# Side-chain changes in an antibody Fv modelled against a Sphingomonas DUF1963 protein

The target, a DUF1963 domain-containing protein from an unclassified Sphingomonas (possibly one domain of it): MLSIRDTPALHRALNTALPPDLRNLLIRRSEQVTGQGDYDFADLAHFIVIEPDDTVPALEREAGVPLTTDPCFEFIERHPGGWLEAVMILSDDGFGLAFFLPDDALDPQLRSLFD

The starting antibody Fv: VH: QVQLTESGPGLVAPSQSLSITCTVSGFSLTKNGVHWVRQPPGKGLEWLVVIFKNGKEFYNSALKSRLSISKDNSKSQVFLKMNSLQTDDTAMYYCARGKNMDYWGQGTTLTVSS VL: DIELTQSPATLSVTPGDSVSLSCRASQSVSPVLHWYQQKSHESPRLLIKYAKKLESGIPSRFSGSGSGTDFTLSINSVETEDFGMYFCQQNLGLPATFGGGTKLEIK

Predicted starting complex, target first:
């Protein structure tokens, strides 16, 4: 998984070999969330990119929330290149936990947590 | 029942400062953020500032130098201050709950008269 | 800042007509777009959240659709209590921004 909690972590993730549509999505969402850098990413969001070999226990540990007992997503959105975005609002003041995952190529049990 | 109520001075002279209070009930400021939004007469809505449940503050960058927000969780009150008032600060001022702004106060009118 | 452009600015209808209000974003905010009603001398009232989700207590004649940059609020069979201003809003990130509004008025 790629776990992005701040701007330095975002830059490290963007320096990896990302699929182009995922790269563009992460850039666009991070810029939108931070008001084009007017606000600190670390105060507003946590992005987790799910990779095919990730396990549910590892994802739950990194996210700090359960995924197997009624996950409550504010929204799930489809993006170009077969990317799914699933967002939890952890509080009413809008701190966001966002999962980015391929719509295919995951274990079916893991993928079904994001239906 | 969720309720927000704004109170303010109504009329102020240019160059003076504004203080407005949002008093909330039916929810806790330790679990919900509060936004301030204004609406000039006959015009659209402008977001001003939010204070998160953890006390972090995020300001409209165009107004940041003149705005401050604070809260008292035990009194269920959120406070907005705006300095160096001008006539174009004349508006209805609303407080609203949470990221979705699902509950709004009735608003308080500010008139800045020169 | 993400600009929201609403059209038309004014929509004049007879009660019983069905109408659609448009909101266009300067960049994709999908699905984090909300719709509000504001009647004269009142505060905004949330109608639709996340483009399509009807808020509790809102009549089912209201519906939302759209994705990406193009969003629509639909009112099936307008009632007399529906006349007023309608705003779209995004708060995917900060600053939160609002459309200029559409006035729904009686013909």
């Amino acid at each position: 998984m790629l776990s992005i909690r701040d701007t330095p972590a975002l830059h490290r993730a963007l320096n990896t070999a990302l699929p182009p549509d995922l790269r563009n999505l992460l850039i666009r969402r991070s810029e939108q969330v931070t008001g084009q850098g007017d606000y600190d990413f670390a105060d507003l969001a946590h992005f987790i990119v799910i990779e095919p070999d990730d396990t549910v226990p590892a994802l739950e540990r990194e996210a700090g929330v359960p995924l197997t007992t009624d996950p409550c997503f504010e929204f799930i959105e489809r993006h170009p290149g077969g990317w799914l975005e699933a967002v939890m609002i952890l509080s009413d003041d809008g701190f966001g936990l966002a999962f980015f995952l391929p719509d295919d190529a995951l274990d079916p049990q893991l993928r079904s947590l994001f239906d | 029942q969720v309720q927000l109520t704004e109170s303010g001075p109504g009329l102020v002279a240019p160059s003076q400062s504004l203080s407005i209070t949002c008093t909330v009930s039916g929810f806790s400021l330790t679990k919900n953020g509060v936004h301030w939004v204004r609406q000039p007469p006959g015009k659209g809505l402008e977001w001003l500032v939010v204070i998160f449940k953890n006390g972090k503050e995020f300001y409209n960058s165009a107004l940041k130098s003149r705005l401050s927000i604070s809260k008292d969780n035990s009194k269920s009150q959120v406070f907005l201050k705006m300095n160096s008032l001008q006539t174009d600060d004349t508006a209805m001022y609303y407080c609203a709950r949470g990221k979705n702004m699902d509950y709004w106060g009735q608003g308080t009118t500010l008139t800045v008269s020169s | 800042d993400i600009e929201l452009t609403q059209s038309p600015a004014t929509l004049s209808v007879t009660p019983g007509d069905s109408v659609s209000l448009s909101c266009r974003a300067s960049q994709s905010v999908s699905p984090v777009l909300h719709w509000y009603q504001q009647k004269s001398h009142e505060s905004p009232r949330l109608l639709i959240k996340y483009a399509k989700k009807l808020e509790s207590g809102i009549p089912s004649r209201f519906s939302g659709s759209g994705s990406g940059t193009d969003f629509t609020l639909s009112i099936n069979s307008v009632e007399t209590e529906d006349f007023g201003m309608y705003f779209c809003q995004q708060n995917l990130g900060l600053p939160a921004t609002f459309g200029g509004g559409t006035k729904l008025e009686i013909k």

The site combined target helices (R29, Q32, D43, L44), strands (E74, F75, E77) and loops (G35, Y39, D92), and was rich in acidic side chains. The heavy chain lay against target Y39, D43, L44 and D92. The light chain covered target R29, Q32, G35 and the strand residues, and also reached Y39.

All structures were computed, and each effect on binding reflects a model's judgement of the interface, not a measurement. Each step was made on, and compared with, the best design so far, called the template. Residues are numbered sequentially along each chain, not by an antibody scheme.

## Step 1: light-chain P95Y

Light-chain P95Y, in CDR-L3, was predicted to be strongly deleterious. The proline had only grazed target Y39, and with tyrosine the complex could not be placed reliably, so there were no new contacts to interpret. Proline restricts the backbone and may have held the loop in shape. The template was unchanged.

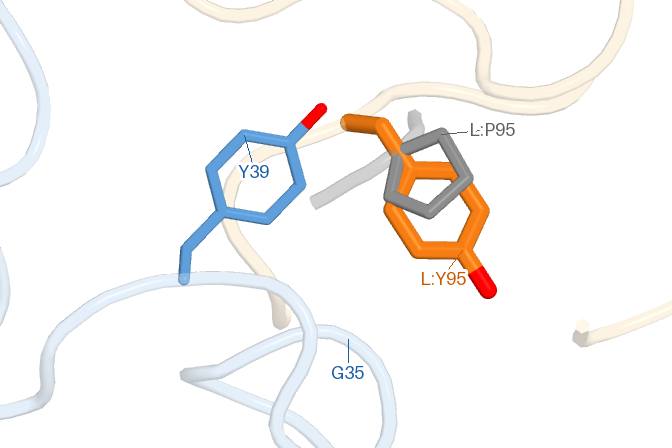
Light-chain P95Y near target G35 and Y39, with the old side chain gray, the new one orange and target residues blue. Each close-up shows one of several predicted models, with close polar atoms joined by dashes; a bond that most other predictions lack is treated as absent in the text.

## Step 2: heavy-chain K53R and Y59G

Together, heavy-chain K53R and Y59G in CDR-H2 were expected to hurt binding. The lysine had brushed target L90, S91 and D93; the arginine rested against S91 and D93, forming a salt bridge and a backbone hydrogen bond with D93. Glycine kept the backbone hydrogen bond that heavy-chain Y59 had made to target Y39. These contacts did not explain the decline, and neither change could be blamed individually. Both were discarded.

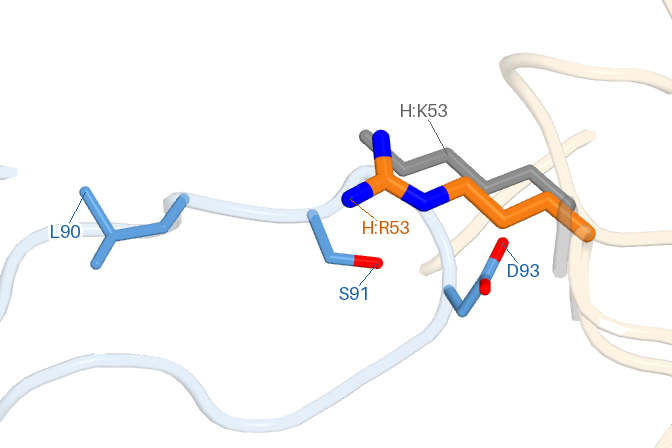
Heavy-chain K53R with target L90, S91 and D93.

## Step 3: heavy-chain F52W and K99H

Heavy-chain F52W in CDR-H2 and K99H in CDR-H3 gave a design expected to be a stronger binder. The phenylalanine had contacted target L44. Tryptophan kept that contact, extended across target D93, G94 and F95, and hydrogen-bonded to the D93 backbone. Histidine preserved the lysine's backbone-to-backbone hydrogen bond with target D92 while adding contact with I89 and G94.

Both new rings plausibly covered the target loop more fully, as glycine leaves room for a flat side chain to approach. Their separate contributions were unknown, and the pair entered the template.

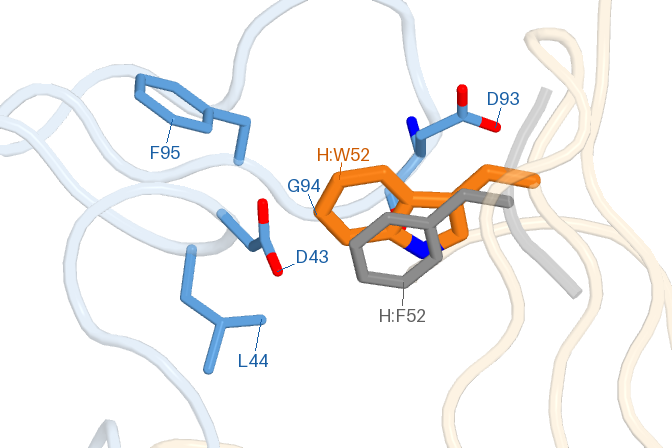
Heavy-chain F52W with target D43, L44, D93, G94 and F95.

## Step 4: light-chain P31Q

Light-chain P31Q, in CDR-L1, was predicted to be beneficial. Proline had touched target F75 and E77, whereas glutamine touched only F75. Nearby, however, light-chain S30 gained contact with target F75, light-chain Y50 reached target I89, and light-chain K53 formed a salt bridge with target E74. Some heavy-chain contacts lapsed, including the hydrogen bond from W52 to target D93. Removing the rigid proline may have let the light chain settle better against the strands. The change was carried forward.

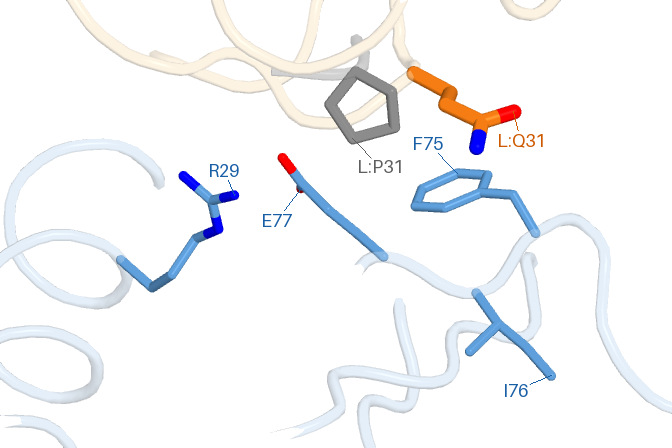
Light-chain P31Q with target R29, F75, I76 and E77.

## Step 5: light-chain L92W

With light-chain L92W in CDR-L3, the Fv was much less likely to bind, by the model. Leucine had rested against target R29. Tryptophan retained that contact, reached target E85 and V87, and hydrogen-bonded to Q32. The added contacts did not account for the outcome, although fitting a bulky ring beside the helix may have carried a cost. The template kept leucine.

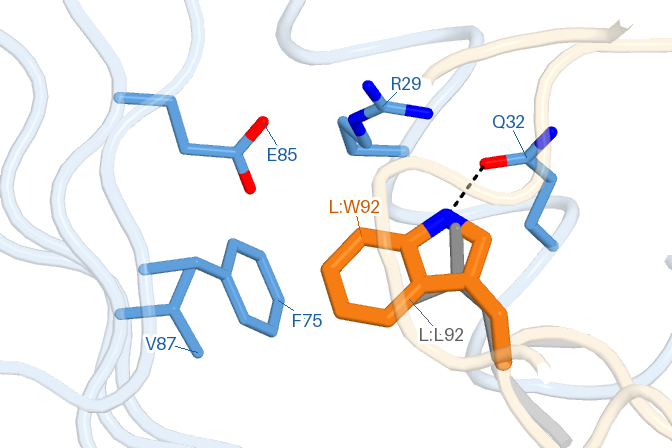
Light-chain L92W with target R29, Q32, F75, E85 and V87.

## Step 6: heavy-chain K53R

Made alone on the current template, heavy-chain K53R was predicted to be strongly deleterious. Lysine by now lay against target D93 and hydrogen-bonded to it through the backbone. Arginine did the same and added a salt bridge, so the contacts offered no explanation. As in step 2, a new charge pair with target D93 did not bring a better prediction, and lysine stayed.

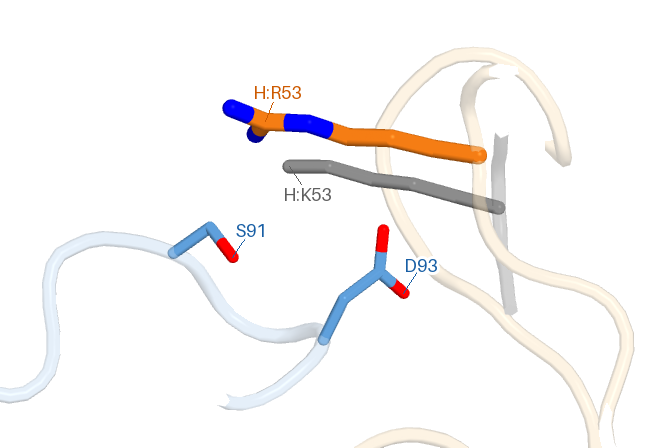
Heavy-chain K53R beside target S91 and D93.

## Step 7: heavy-chain K53F and Y59I

The combination of heavy-chain K53F and Y59I was expected to yield a weaker binder. Phenylalanine reproduced the lysine's contacts with target D93, and isoleucine kept the tyrosine's backbone hydrogen bond to target Y39. Losing a positive charge beside an acidic loop might have mattered, but arginine had kept that charge and also fared poorly. The cause remained unresolved, and neither change was retained.

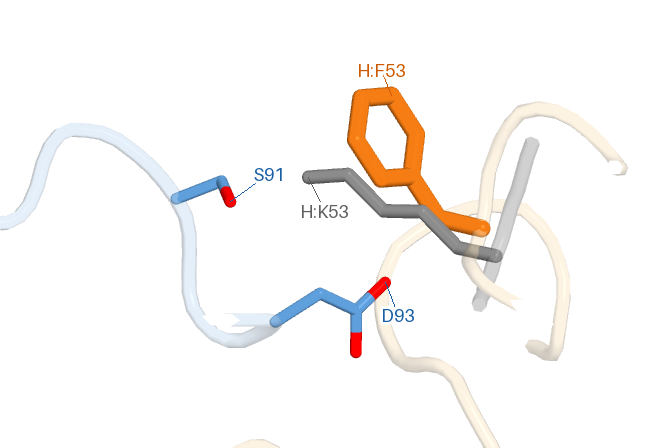
Heavy-chain K53F beside target S91 and D93.

## Step 8: light-chain K53N

Light-chain K53N, in CDR-L2, was expected to hurt binding severely. This lysine had formed a salt bridge with target E74 and a hydrogen bond to its backbone; the shorter, neutral asparagine made no lasting target contact. Light-chain Y50 also lost target F75, and light-chain L92 lost target R29. The lysine's reach and charge probably helped secure this edge of the interface, and it remained in the template.

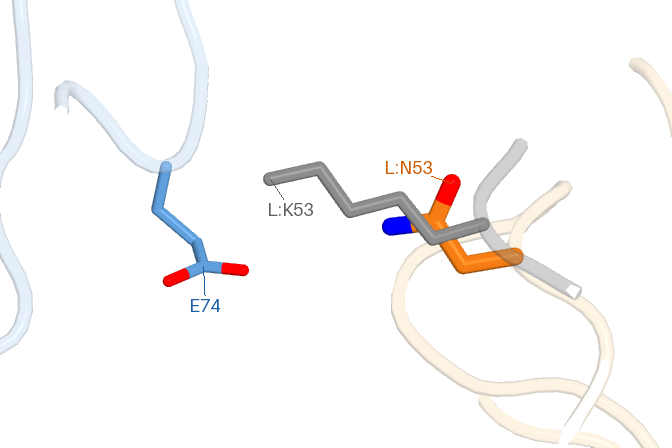
Light-chain K53N near target E74.

## Step 9: light-chain S28V

A large loss of binding was predicted for light-chain S28V in CDR-L1. Serine had hydrogen-bonded to target R29 and E77 through its side chain, and to R29 and Q32 through its backbone. Valine kept only the backbone bond to Q32. A branched, nonpolar side chain with no hydroxyl appeared ill suited to these polar surroundings, and the change was dropped.

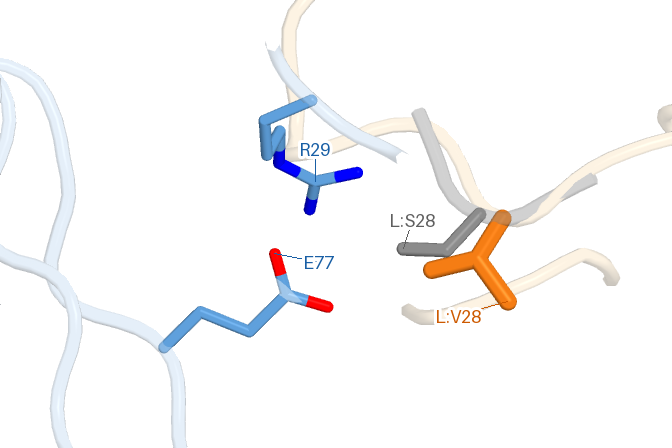
Light-chain S28V with target R29 and E77.

## Step 10: heavy-chain K31L

Heavy-chain K31L, in CDR-H1, made binding far less likely, by the model. Both lysine and leucine lay at the fringe of target D92, so direct contact explained little. Farther away, light-chain Y50 lost target F75 and light-chain L94 lost its backbone hydrogen bond with target Q32. The lysine may have supplied longer-range attraction to the acidic target loop. The template was unchanged.

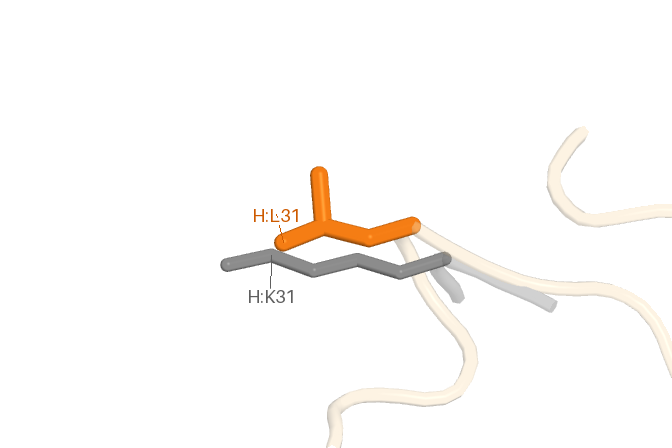
Heavy-chain K31L, with no target residue close enough to be drawn.

## Step 11: light-chain S30D

Light-chain S30D, in CDR-L1, was expected to help binding. Serine had touched target F75 and hydrogen-bonded to E77. Aspartate lay against both and formed a salt bridge with target R29, while light-chain Q31 took up a hydrogen bond to target E77. The new carboxylate also came close to the like charges of target E77 and E85, but pairing with the arginine apparently outweighed that repulsion. This design became the template.

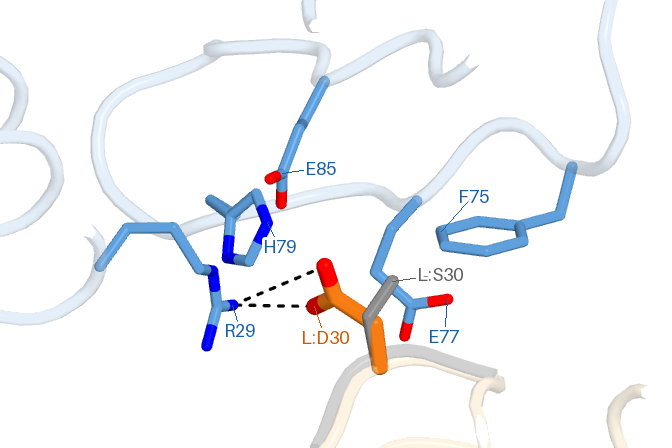
Light-chain S30D with target R29, F75, E77, H79 and E85.

## Step 12: heavy-chain F58W and light-chain L94P

Heavy-chain F58W in CDR-H2 with light-chain L94P in CDR-L3 was predicted to be strongly deleterious. Tryptophan contacted target Y39 and L44, as phenylalanine had. Proline touched target G35 and Y39 but gave up the leucine's contact with L44 and its backbone hydrogen bond with Q32. Heavy-chain W52 also lost target G94 and F95. Either change could have disturbed the fit around target Y39 and L44, and both were set aside.

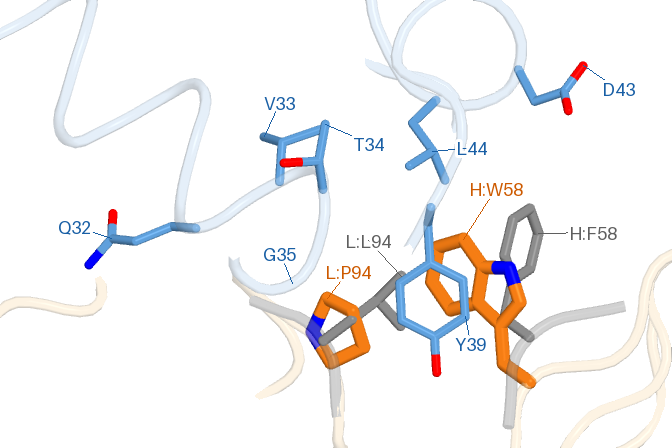
Light-chain L94P and heavy-chain F58W with target Q32, G35, Y39, D43 and L44.

## Step 13: light-chain S28A and L92F

Light-chain S28A and L92F together were expected to give a weaker binder. In this template, the serine bonded to target R29 and Q32 through its backbone; alanine bonded to target R28 and Q32 instead. Phenylalanine extended the leucine's contact with target R29 to Q32 and V33. The result echoed the earlier loss of the serine and the earlier ring at light-chain position 92, but could not be assigned to either change. The template stood.

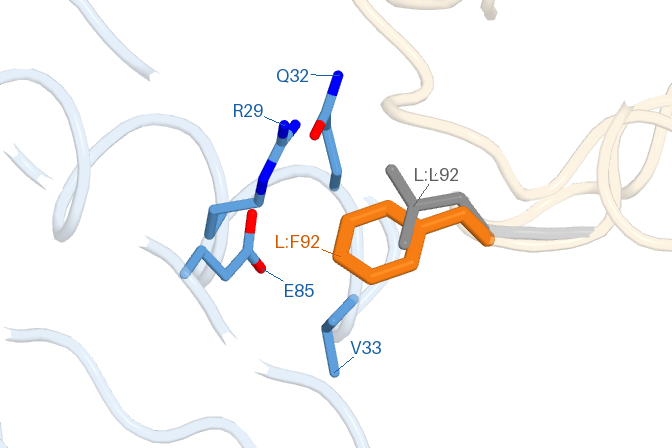
Light-chain L92F with target R29, Q32, V33 and E85.

## Step 14: light-chain L92S

Light-chain L92S was predicted to be roughly neutral. Serine exchanged the leucine's nonpolar contact with target R29 for hydrogen bonds to R29 and Q32, which may have compensated. Alongside the tryptophan and phenylalanine designs, this suggested that modest size mattered more here than hydrophobicity. With no clear gain, leucine was kept.

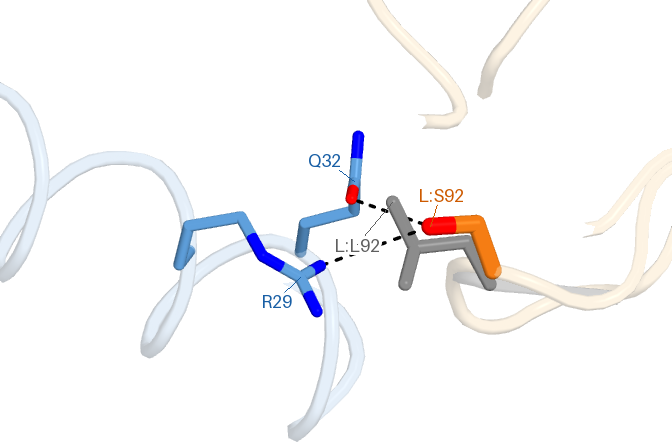
Light-chain L92S with target R29 and Q32.

## Step 15: heavy-chain F58L

The design bearing heavy-chain F58L was expected to be a much weaker binder. Phenylalanine had spanned target Y39 and L44, whereas leucine reached only Y39. Heavy-chain W52 again lost target G94 and F95, as it had in the design containing F58W. The phenyl ring may therefore have been the size that both filled this patch and supported the neighbouring tryptophan. It stayed in the template.

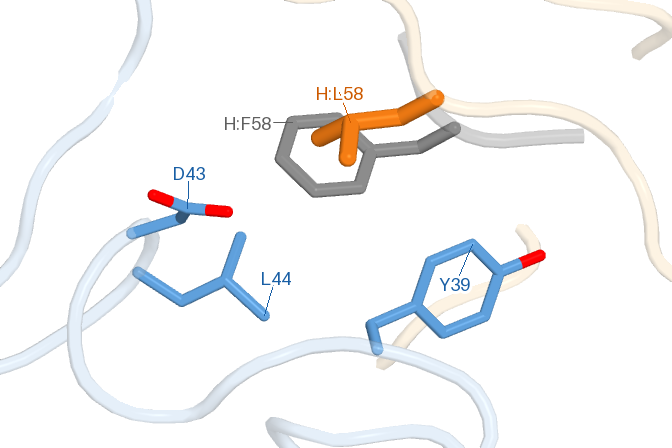
Heavy-chain F58L with target Y39, D43 and L44.

## Step 16: heavy-chain E57L

Heavy-chain E57L, in CDR-H2, was expected to make little difference to binding. Glutamate and leucine alike only skimmed target Y39, consistent with a side chain that contributed little to the interface. The change was not adopted.

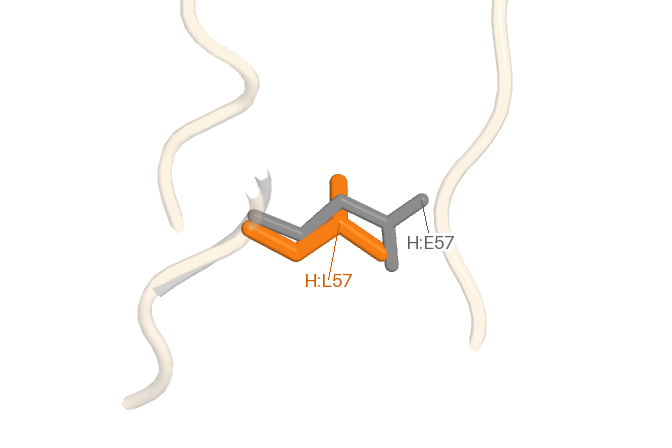
Heavy-chain E57L, with no target residue near enough to be shown.

## The final design

The best design overall came from step 11 and carried heavy-chain F52W and K99H with light-chain P31Q and S30D. It was predicted to be a much stronger binder than the starting Fv, and its interface was modelled with confidence.

Its sequence: VH: QVQLTESGPGLVAPSQSLSITCTVSGFSLTKNGVHWVRQPPGKGLEWLVVIWKNGKEFYNSALKSRLSISKDNSKSQVFLKMNSLQTDDTAMYYCARGHNMDYWGQGTTLTVSS VL: DIELTQSPATLSVTPGDSVSLSCRASQSVDQVLHWYQQKSHESPRLLIKYAKKLESGIPSRFSGSGSGTDFTLSINSVETEDFGMYFCQQNLGLPATFGGGTKLEIK

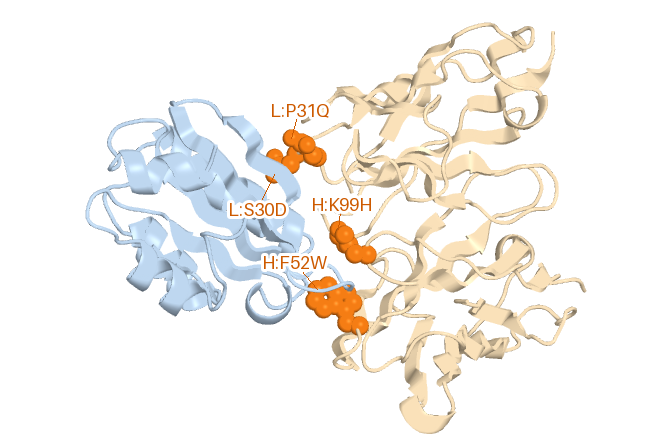
The whole final complex, with the target pale blue, the binder pale orange and side chains that differ from the start as orange spheres.

## What the predictions favored against this target

On the heavy chain, the predictions favored rings over the target's D92–F95 loop and L44, supplied by W52 and H99, which were tested only as a pair. Heavy-chain F58 suited the nonpolar patch of target Y39 and L44, which it shared with light-chain L94. Lysine was preferred to the alternatives tried at heavy-chain positions 31 and 53, for reasons the contacts left open.

On the light chain, they favored polar side chains matched to local partners: a small hydroxyl at position 28, an acid at 30 for target R29, glutamine at 31 beside target F75 and E77, and a long positive side chain at 53 for target E74. Light-chain position 92 accepted leucine or serine.

The changes to avoid, by these predictions, were a bulky ring at light-chain position 92, tyrosine in place of light-chain P95, valine in place of light-chain S28, a smaller side chain for heavy-chain F58, and loss of the lysine facing target E74. Extra contacts, even a salt bridge, did not by themselves mean better predicted binding.